The target is a bacterial virulence factor domain-containing protein, of which the sequence here may be a single domain.

Target sequence: MAKLISIYWRDIPSQVIAKKGRTSAKVQLSERFQVAIDKAAMRAGKQGSAEYLDDWRRSYSDCGDNLDKAASEAAEKYELEYSDDRLTLLAKAKGLDPEKENHPEIEKSNGD

Starting minibinder sequence: EEEEEEEIISPKEAKKLYRKRSKKDRKKLIKILGDASPSMKRRVLRKALRRLIKRLIKKVIKYEKKQ

Here is the predicted structure of the unmutated complex.
């Protein structure tokens, strides 16, 4: 079964990867996501530091074997779910979604 | 206005500090972002190192002026 990997900085997504064995399909989300992450990291005082890396995380789910389709569809869902206004609010909140309980358990320390 | 607190550093010493920090940051990056695209990994590492690079350049410039 293939896996869908979503890459986040805090609560802001950046890239989606559909992977099965040695094969993967990767979709970079639009530039507005990277801009929001950059602004959030600057506001959090983490831009340019090693601690900036500590807030990058992954989440996993299952996906179908058509990796290109899975990655593209997931990316389209992120583009719809995160409006420009939503990303502006996330950037002002230092990348933390106040309506979520901060999902540190999505990237558990067992990831080593 | 002038700060005597800023250290100067030779180009050789700056390269050593950069390599040490870059190696540590790359290890962290691989743990979390190993599956990400190469371009994304490069961008993230560059952002993590930006402040260090600016500081080292400033110190090397001061070193060169005192030569």
């Amino acid at each position: 079964m293939a896996k869908l990997i979503s890459i986040y900085w805090r609560d802001i997504p950046s890239q989606v990867i559909a992977k099965k064995g040695r094969t993967s399909a990767k979709v970079q989300l639009s530039e507005r996501f990277q801009v929001a992450i950059d602004k959030a990291a600057m506001r959090a005082g983490k831009q340019g530091s090693a601690e900036y890396l500590d807030d990058w995380r992954r989440s996993y789910s299952d996906c179908g074997d058509n990796l290109d389709k899975a990655a593209s569809e997931a990316a389209e869902k992120y583009e719809l779910e995160y409006s420009d206004d939503r990303l502006t609010l996330l950037a002002k909140a230092k990348g933390l979604d106040p309506e979520k309980e901060n999902h540190p358990e999505i990237e558990k320390s067992n990831g080593d | 206005e002038e700060e005597e607190e800023e250290e100067i550093i030779s180009p050789k010493e700056a390269k050593k500090l950069y390599r040490k920090r870059s190696k540590k940051d790359r290890k962290k990056l691989i743990k979390i972002l190993g599956d990400a695209s190469p371009s994304m990994k490069r961008r993230v590492l560059r952002k993590a190192l930006r402040r260090l690079i600016k500081r080292l350049i400033k110190k090397v410039i001061k070193y060169e002026k005192k030569q």

All structures and effects on binding described here are computed predictions, and none comes from a laboratory measurement.

The first step makes the replacements R21L and A48S in the binder, and the pair is predicted to be very harmful. R21, in the first helix, rests against target A50. A48, in the second, packs on target L53 and shares a backbone hydrogen bond with target S49. The variant has no reliable placement on the target. A polar serine may sit poorly beside a leucine, but the loss of the arginine could matter as much.

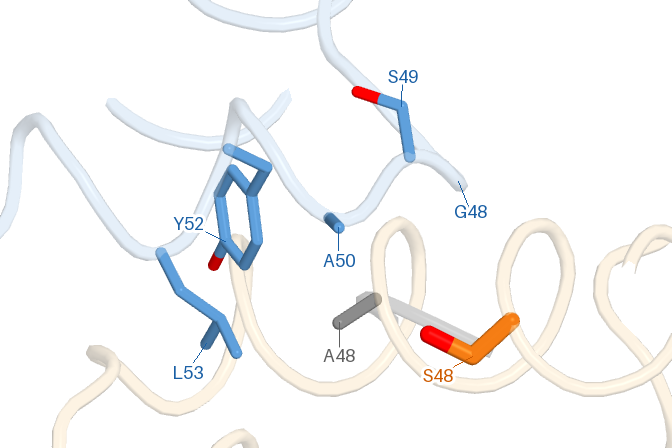
A48S is laid onto the earlier pose near target S49, Y52 and L53, with the old side chain gray, the new one orange and target residues blue. The close-ups each come from a single predicted structure, whose polar contacts are dashed; only those that persist from model to model count as bonds in the text.

Step 2 applies D35E and A36S to the starting design and comes out behind in the prediction. In the loop between the binder's helices, D35 packs on target I5 and forms a salt bridge with target K19. The longer glutamate keeps that bridge and the backbone bond to target K26, and also reaches target R58, but leaves I5. Position 36 only grazes the target either way. Binder L33 loses target I7, and backbone bonds to target G48 and S49 disappear, so the extra salt bridge may come at the cost of fit.

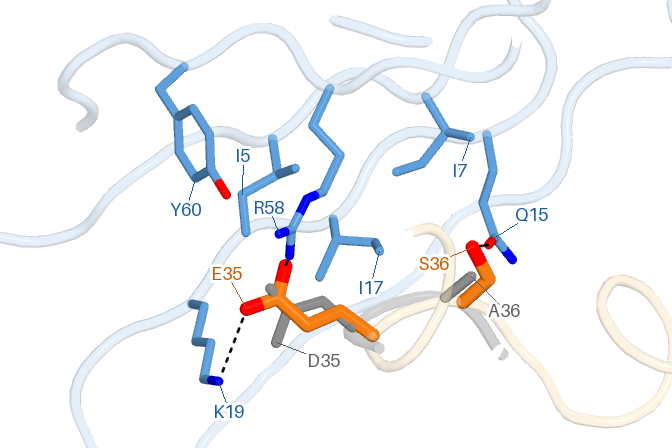
D35E and A36S are shown with target I5, I7, K19 and R58.

Step 3 combines K31P, A48T and R51K, which together are predicted to be harmful. Proline gives up the backbone hydrogen bond from binder K31 to target R58. Lysine at 51 still packs on target G48 but drops the arginine's bond to the backbone of target Q47, although binder R50 gains a bond to that residue. T48 keeps the alanine's contacts. The lost bonds are plausible causes, and the starting design remains the running best.

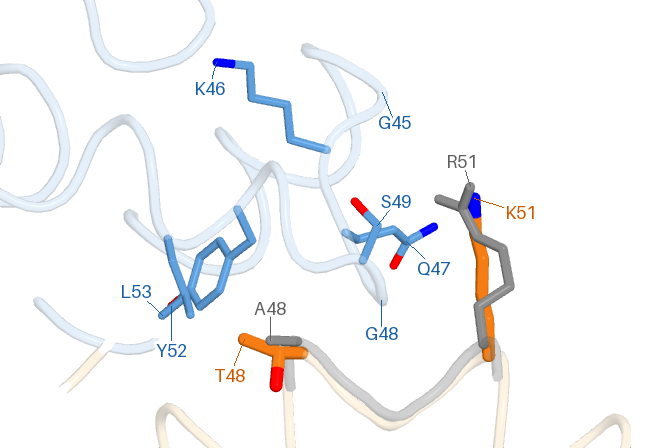
A48T and R51K appear beside target Q47, G48, S49 and L53.

With I32K and M40L, step 4 comes out far ahead in the prediction. Binder I32 packs on target W56 and R57. The lysine retains W56 and the backbone bond to target R58, and adds packing and a backbone-directed hydrogen bond at target D54. Its carbon chain can lie against a ring while its positive tip suits an acidic neighborhood. L40 keeps the methionine's contacts with target I7 and Q15 but leaves W56. Elsewhere, binder D25 gains a bond to target S49 and V44 meets target Y52, while the backbone bonds to target G48 and S49 are lost. Neither replacement is tested alone, and both are carried forward in the new running best.

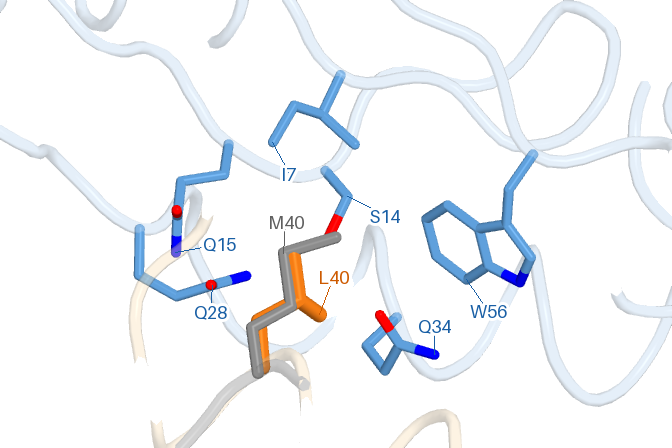
M40L is shown with target I7, Q15 and W56.

Step 5, D35E with R51F, falls far behind the running best in the prediction. Binder R51 now bonds to the backbone of target A41 and Q47 and packs on target Y52, while D35 pairs with target K19. No dependable complex emerges for the variant. Phenylalanine cannot make those bonds and its rigid ring may fit badly, though the longer acid at 35 is also suspect.

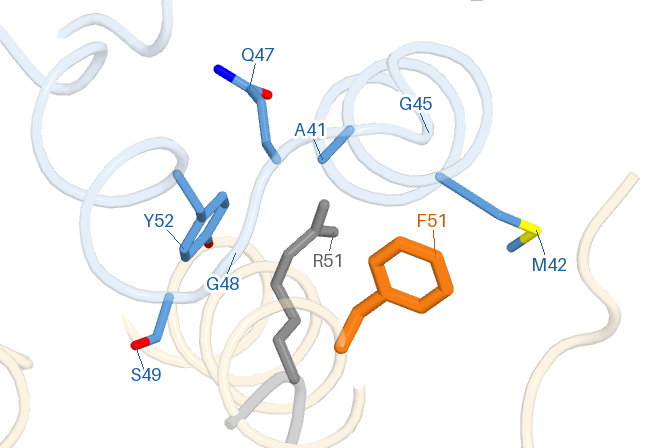
R51F is overlaid on the earlier pose, near target A41, Q47 and Y52.

In step 6, S37H, L40V and A48W are predicted to be strongly harmful. Binder S37 hydrogen-bonds to target Q15, L40 packs on target I7 and Q15, and A48 sits against target Y52 and L53. The variant's position is too uncertain to give new contacts. Large rings at 37 and 48 could crowd the interface, and valine may fall short of the leucine's partners.

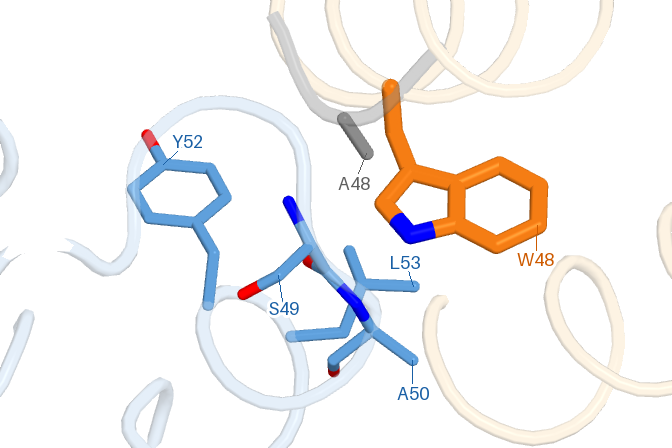
A48W is drawn with target S49, A50, Y52 and L53.

Step 7 introduces G34F and A48K, and the prediction puts it far behind. Binder G34 opens the loop and only brushes target R58, while A48 faces target Y52 and L53. No convincing binding arrangement is found. The loop may need glycine's backbone freedom, or a long, charged lysine may not fit where alanine does.

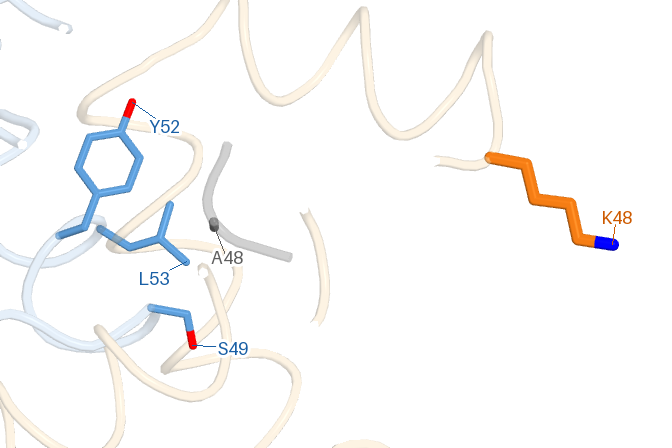
A48K is placed on the earlier pose beside target S49, Y52 and L53.

The replacements of step 8, E3D, S37D and R51L, are predicted to be harmless, leaving the design about level. Binder position 3 makes no lasting contact either way. D37 keeps the backbone bond to target Q15 but loses the side-chain bond. L51 trades the arginine's hydrogen bonds for packing on target G48 and S49, and still touches Y52. Binder K47 also loses its salt bridge to target D38. These polar contacts therefore seem dispensable here, perhaps because packing compensates. The running best is unchanged.

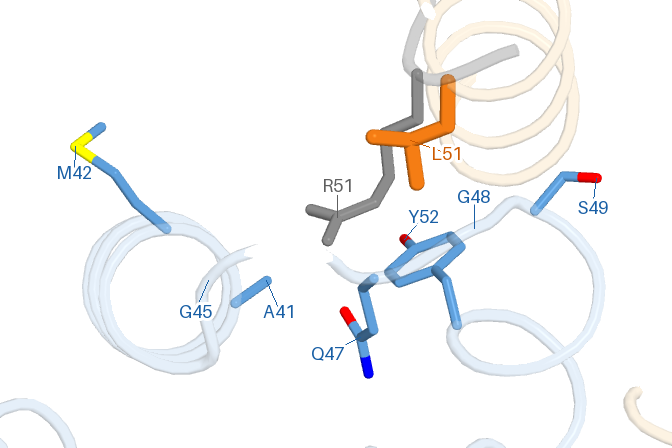
R51L is shown with target A41, Q47, G48, S49 and Y52.

Step 9 brings E1Q, L29A and R55P, a set predicted to be helpful. Binder position 1 has no steady partner before or after. Shortening L29 reduces its packing on target L53 to a light touch, and proline at 55 abandons the arginine's contact with target G48. Binder V44 also leaves target Y52. These lost contacts do not explain the gain. All three replacements join K32 and L40 in the running best.

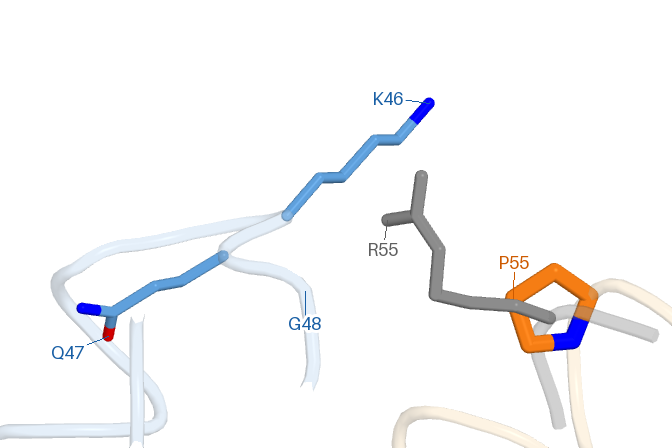
R55P appears near target K46, Q47 and G48.

K16R and D35E make up step 10, which is predicted to be very harmful. Binder position 16 stays out of contact. D35 holds target K19 by packing and a salt bridge and bonds to K26 through the backbone, whereas E35 keeps no stable contact. The binder shifts, and its R51 loses the bond to target A41 and the packing on G48. Since both replacements preserve charge and only 35 starts at the interface, the acid's extra length is the likelier cause.

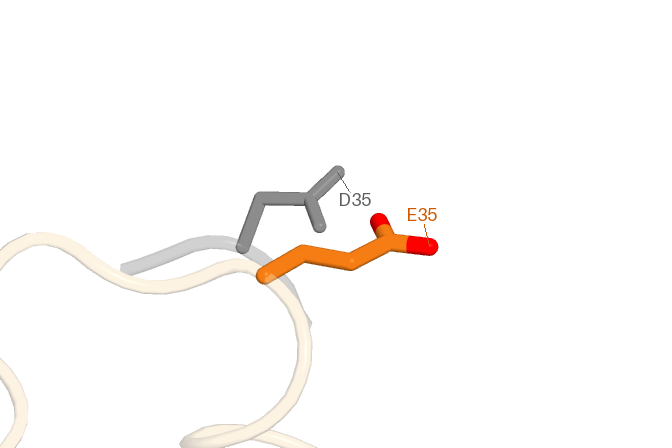
D35E is shown with the old binder laid onto the new pose and no target residue near enough to draw.

Step 11, S37L with K47G, comes out far behind in the prediction. Leucine removes the binder hydroxyl that bonds to target Q15. Glycine removes the lysine that bridges to target D38 and packs on Y52, and may weaken the second helix. The variant cannot be placed with confidence. Step 8 tolerates losing that same side-chain bond and salt bridge, so bulk at 37, lost packing or helix instability seem better explanations.

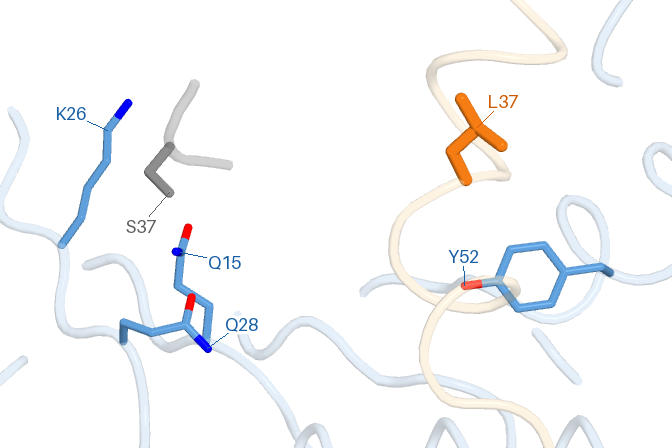
S37L is superimposed on the earlier pose with target Q15, K26 and Q28.

For step 12, K31R, D35E and R51F are predicted to do great harm. Binder K31 bonds to target R58 through the backbone, D35 pairs with target K19, and R51 lies across target G48, S49 and Y52. No trustworthy complex results. Arginine could in principle keep the bond at 31, and the other two replacements already fare badly together in step 5, so K31R need not be responsible.

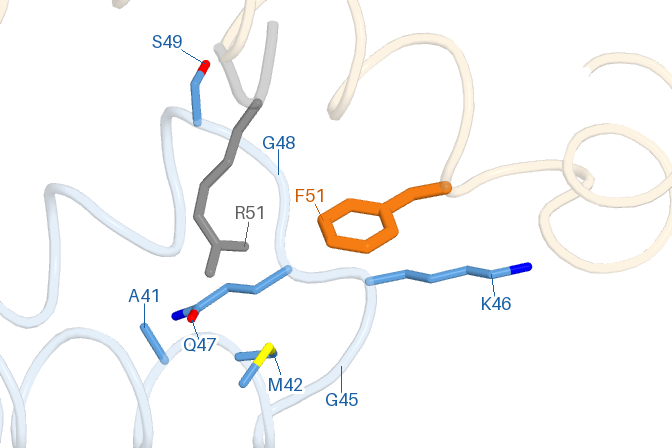
R51F is laid onto the earlier pose beside target A41, Q47, G48 and S49.

Step 13 tries K32E, L33I and L52G and lands far behind in the prediction. Binder E32 keeps the backbone bond to target R58 but loses the lysine's packing and hydrogen bonds at target D54 and W56, and puts a negative charge close to D54. I33 still packs on W56, and position 52 only skims target S49 in both designs. Binder D35 gains target I5 and R58 but stops packing on K19. Repulsion at 32 is the most evident explanation, though glycine could also loosen the second helix.

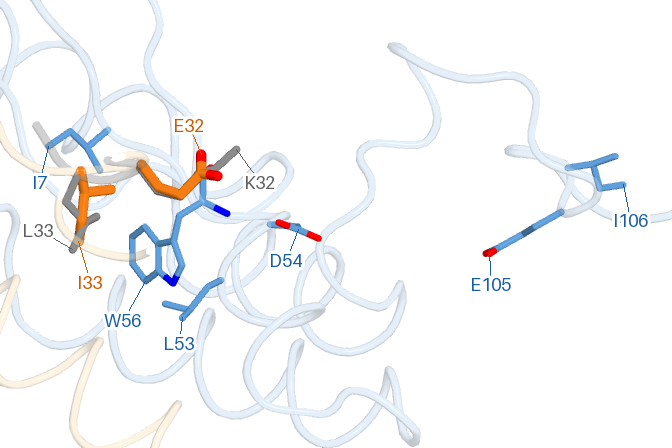
K32E and L33I are drawn with target I7, L53, D54 and W56.

P11M and D25A, in step 14, are predicted to be harmful. Binder position 11 has no lasting target contact with either residue. D25 hydrogen-bonds to target S49 and packs on L53, while alanine scarcely reaches them. Binder A48 and L52 pick up contacts with S49, and L40 with target I7, but these apparently do not make up for the aspartate. An indirect effect of replacing the proline remains possible.

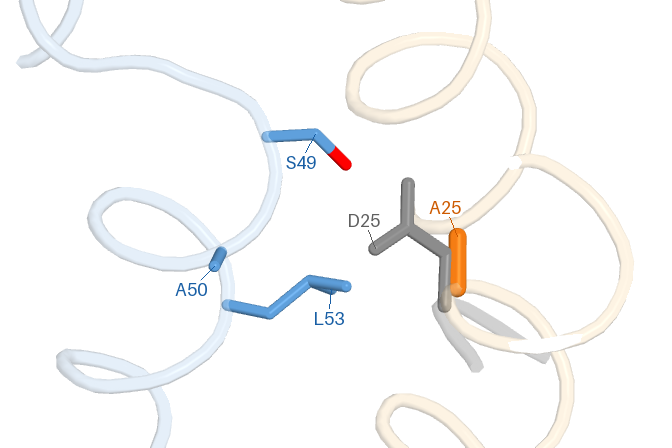
D25A is shown near target S49, A50 and L53.

Step 15 makes A29R, K31R and A36G, with a result predicted to be very harmful. In the running best, binder A29 lightly touches target L53, K31 bonds to target R58 through the backbone, and A36 packs on target I7. The variant finds no well-defined position. A charged arginine may be ill suited beside L53, and glycine removes the methyl group that meets I7 while making the loop more flexible.

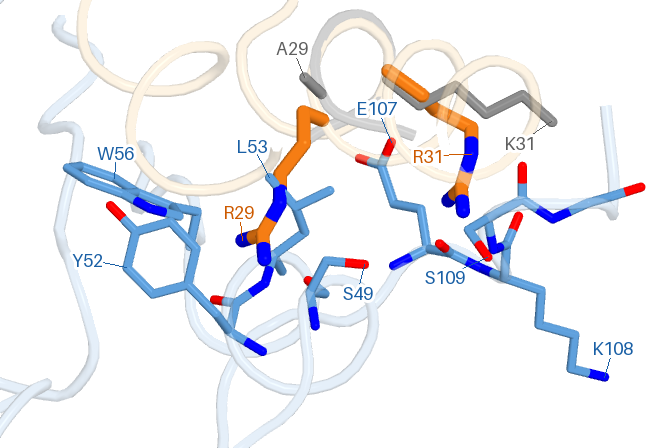
K31R and A29R are overlaid on the earlier pose with target Y52, L53 and W56.

The prediction leaves step 16, D25T with K32W and R51I, far behind. Binder T25 keeps the bond to target S49 but stops packing on L53. W32 packs on L53 instead of engaging target D54, W56 and R58, and binder K31 loses its own backbone bond to R58. I51 retains the arginine's packing without its hydrogen bonds, resembling the tolerated leucine of step 8. That points to the tryptophan disrupting the end of the first helix, though it is not isolated.

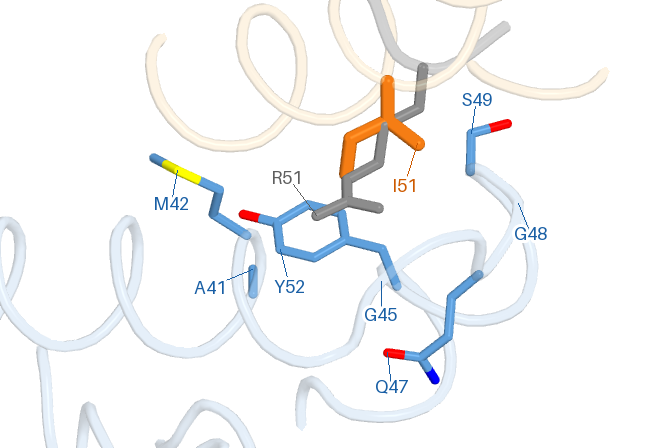
R51I appears with target A41, Q47, G48, S49 and Y52.

In step 17, L33G, A48S and R51L are predicted to be severely harmful. Binder L33 packs on target W56, A48 on target Y52 and L53, and R51 on target G48, S49 and Y52. No credible placement remains for the variant. As R51L is tolerated in step 8, the likelier causes are stripping the leucine from W56 and putting a hydroxyl against a hydrophobic patch.

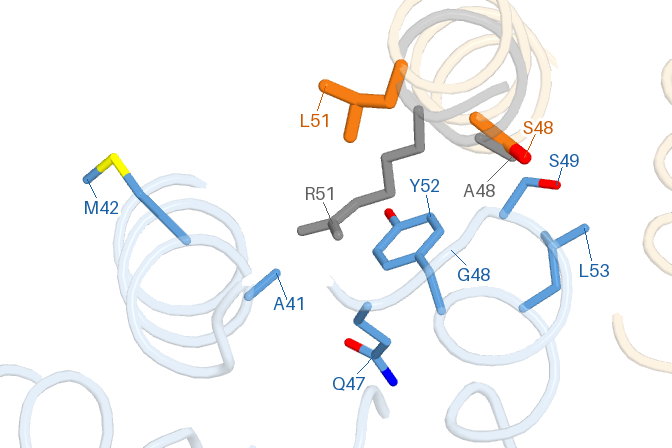
R51L and A48S are set on the earlier pose near target G48, S49, Y52 and L53.

The best design overall comes from step 9 and carries E1Q, L29A, I32K, M40L and R55P. It is far ahead of the starting design in the prediction, with a confidently modelled interface.

Final sequence: QEEEEEEIISPKEAKKLYRKRSKKDRKKAIKKLGDASPSLKRRVLRKALRRLIKPLIKKVIKYEKKQ

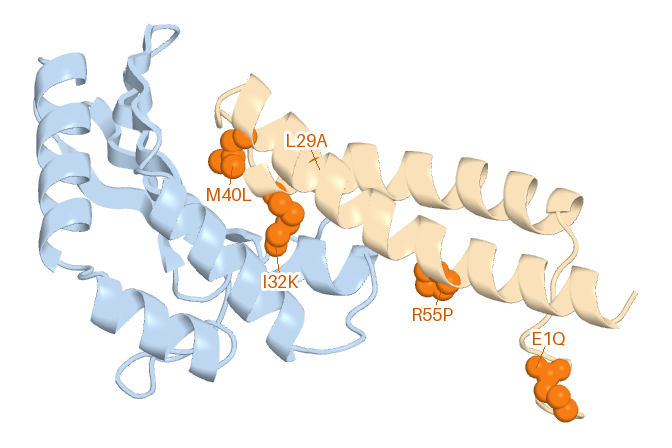
The whole final complex shows the target in pale blue, the binder in pale orange and the side chains that differ from the start as orange spheres.

The predictions favor a binder that covers target Y52, L53 and W56 with nonpolar side chains, using L33 and V44 on the tryptophan and a small alanine at 48. At binder position 32 they favor lysine, which packs on W56, complements target D54 and, like K31, bonds through the backbone to target R58. In the loop they favor the short aspartate at 35 against target K19, alanine at 36 against target I7 and a small polar residue at 37 beside target Q15, with L40 packing nearby.

Around this core, binder D25 bonds to target S49, K28 pairs with target D54, and R43 and K47 face the acidic target residues E31 and D38. Position 51 lies over target G48, S49 and Y52 and appears to accept arginine or leucine.

The predictions disfavor designs with glutamate at 35, an acid or tryptophan at 32, larger or polar residues at 48, bulk at 37, phenylalanine at 51, or glycine in place of a packing side chain. Because every replacement is tried alongside others, these preferences are inferences from combinations.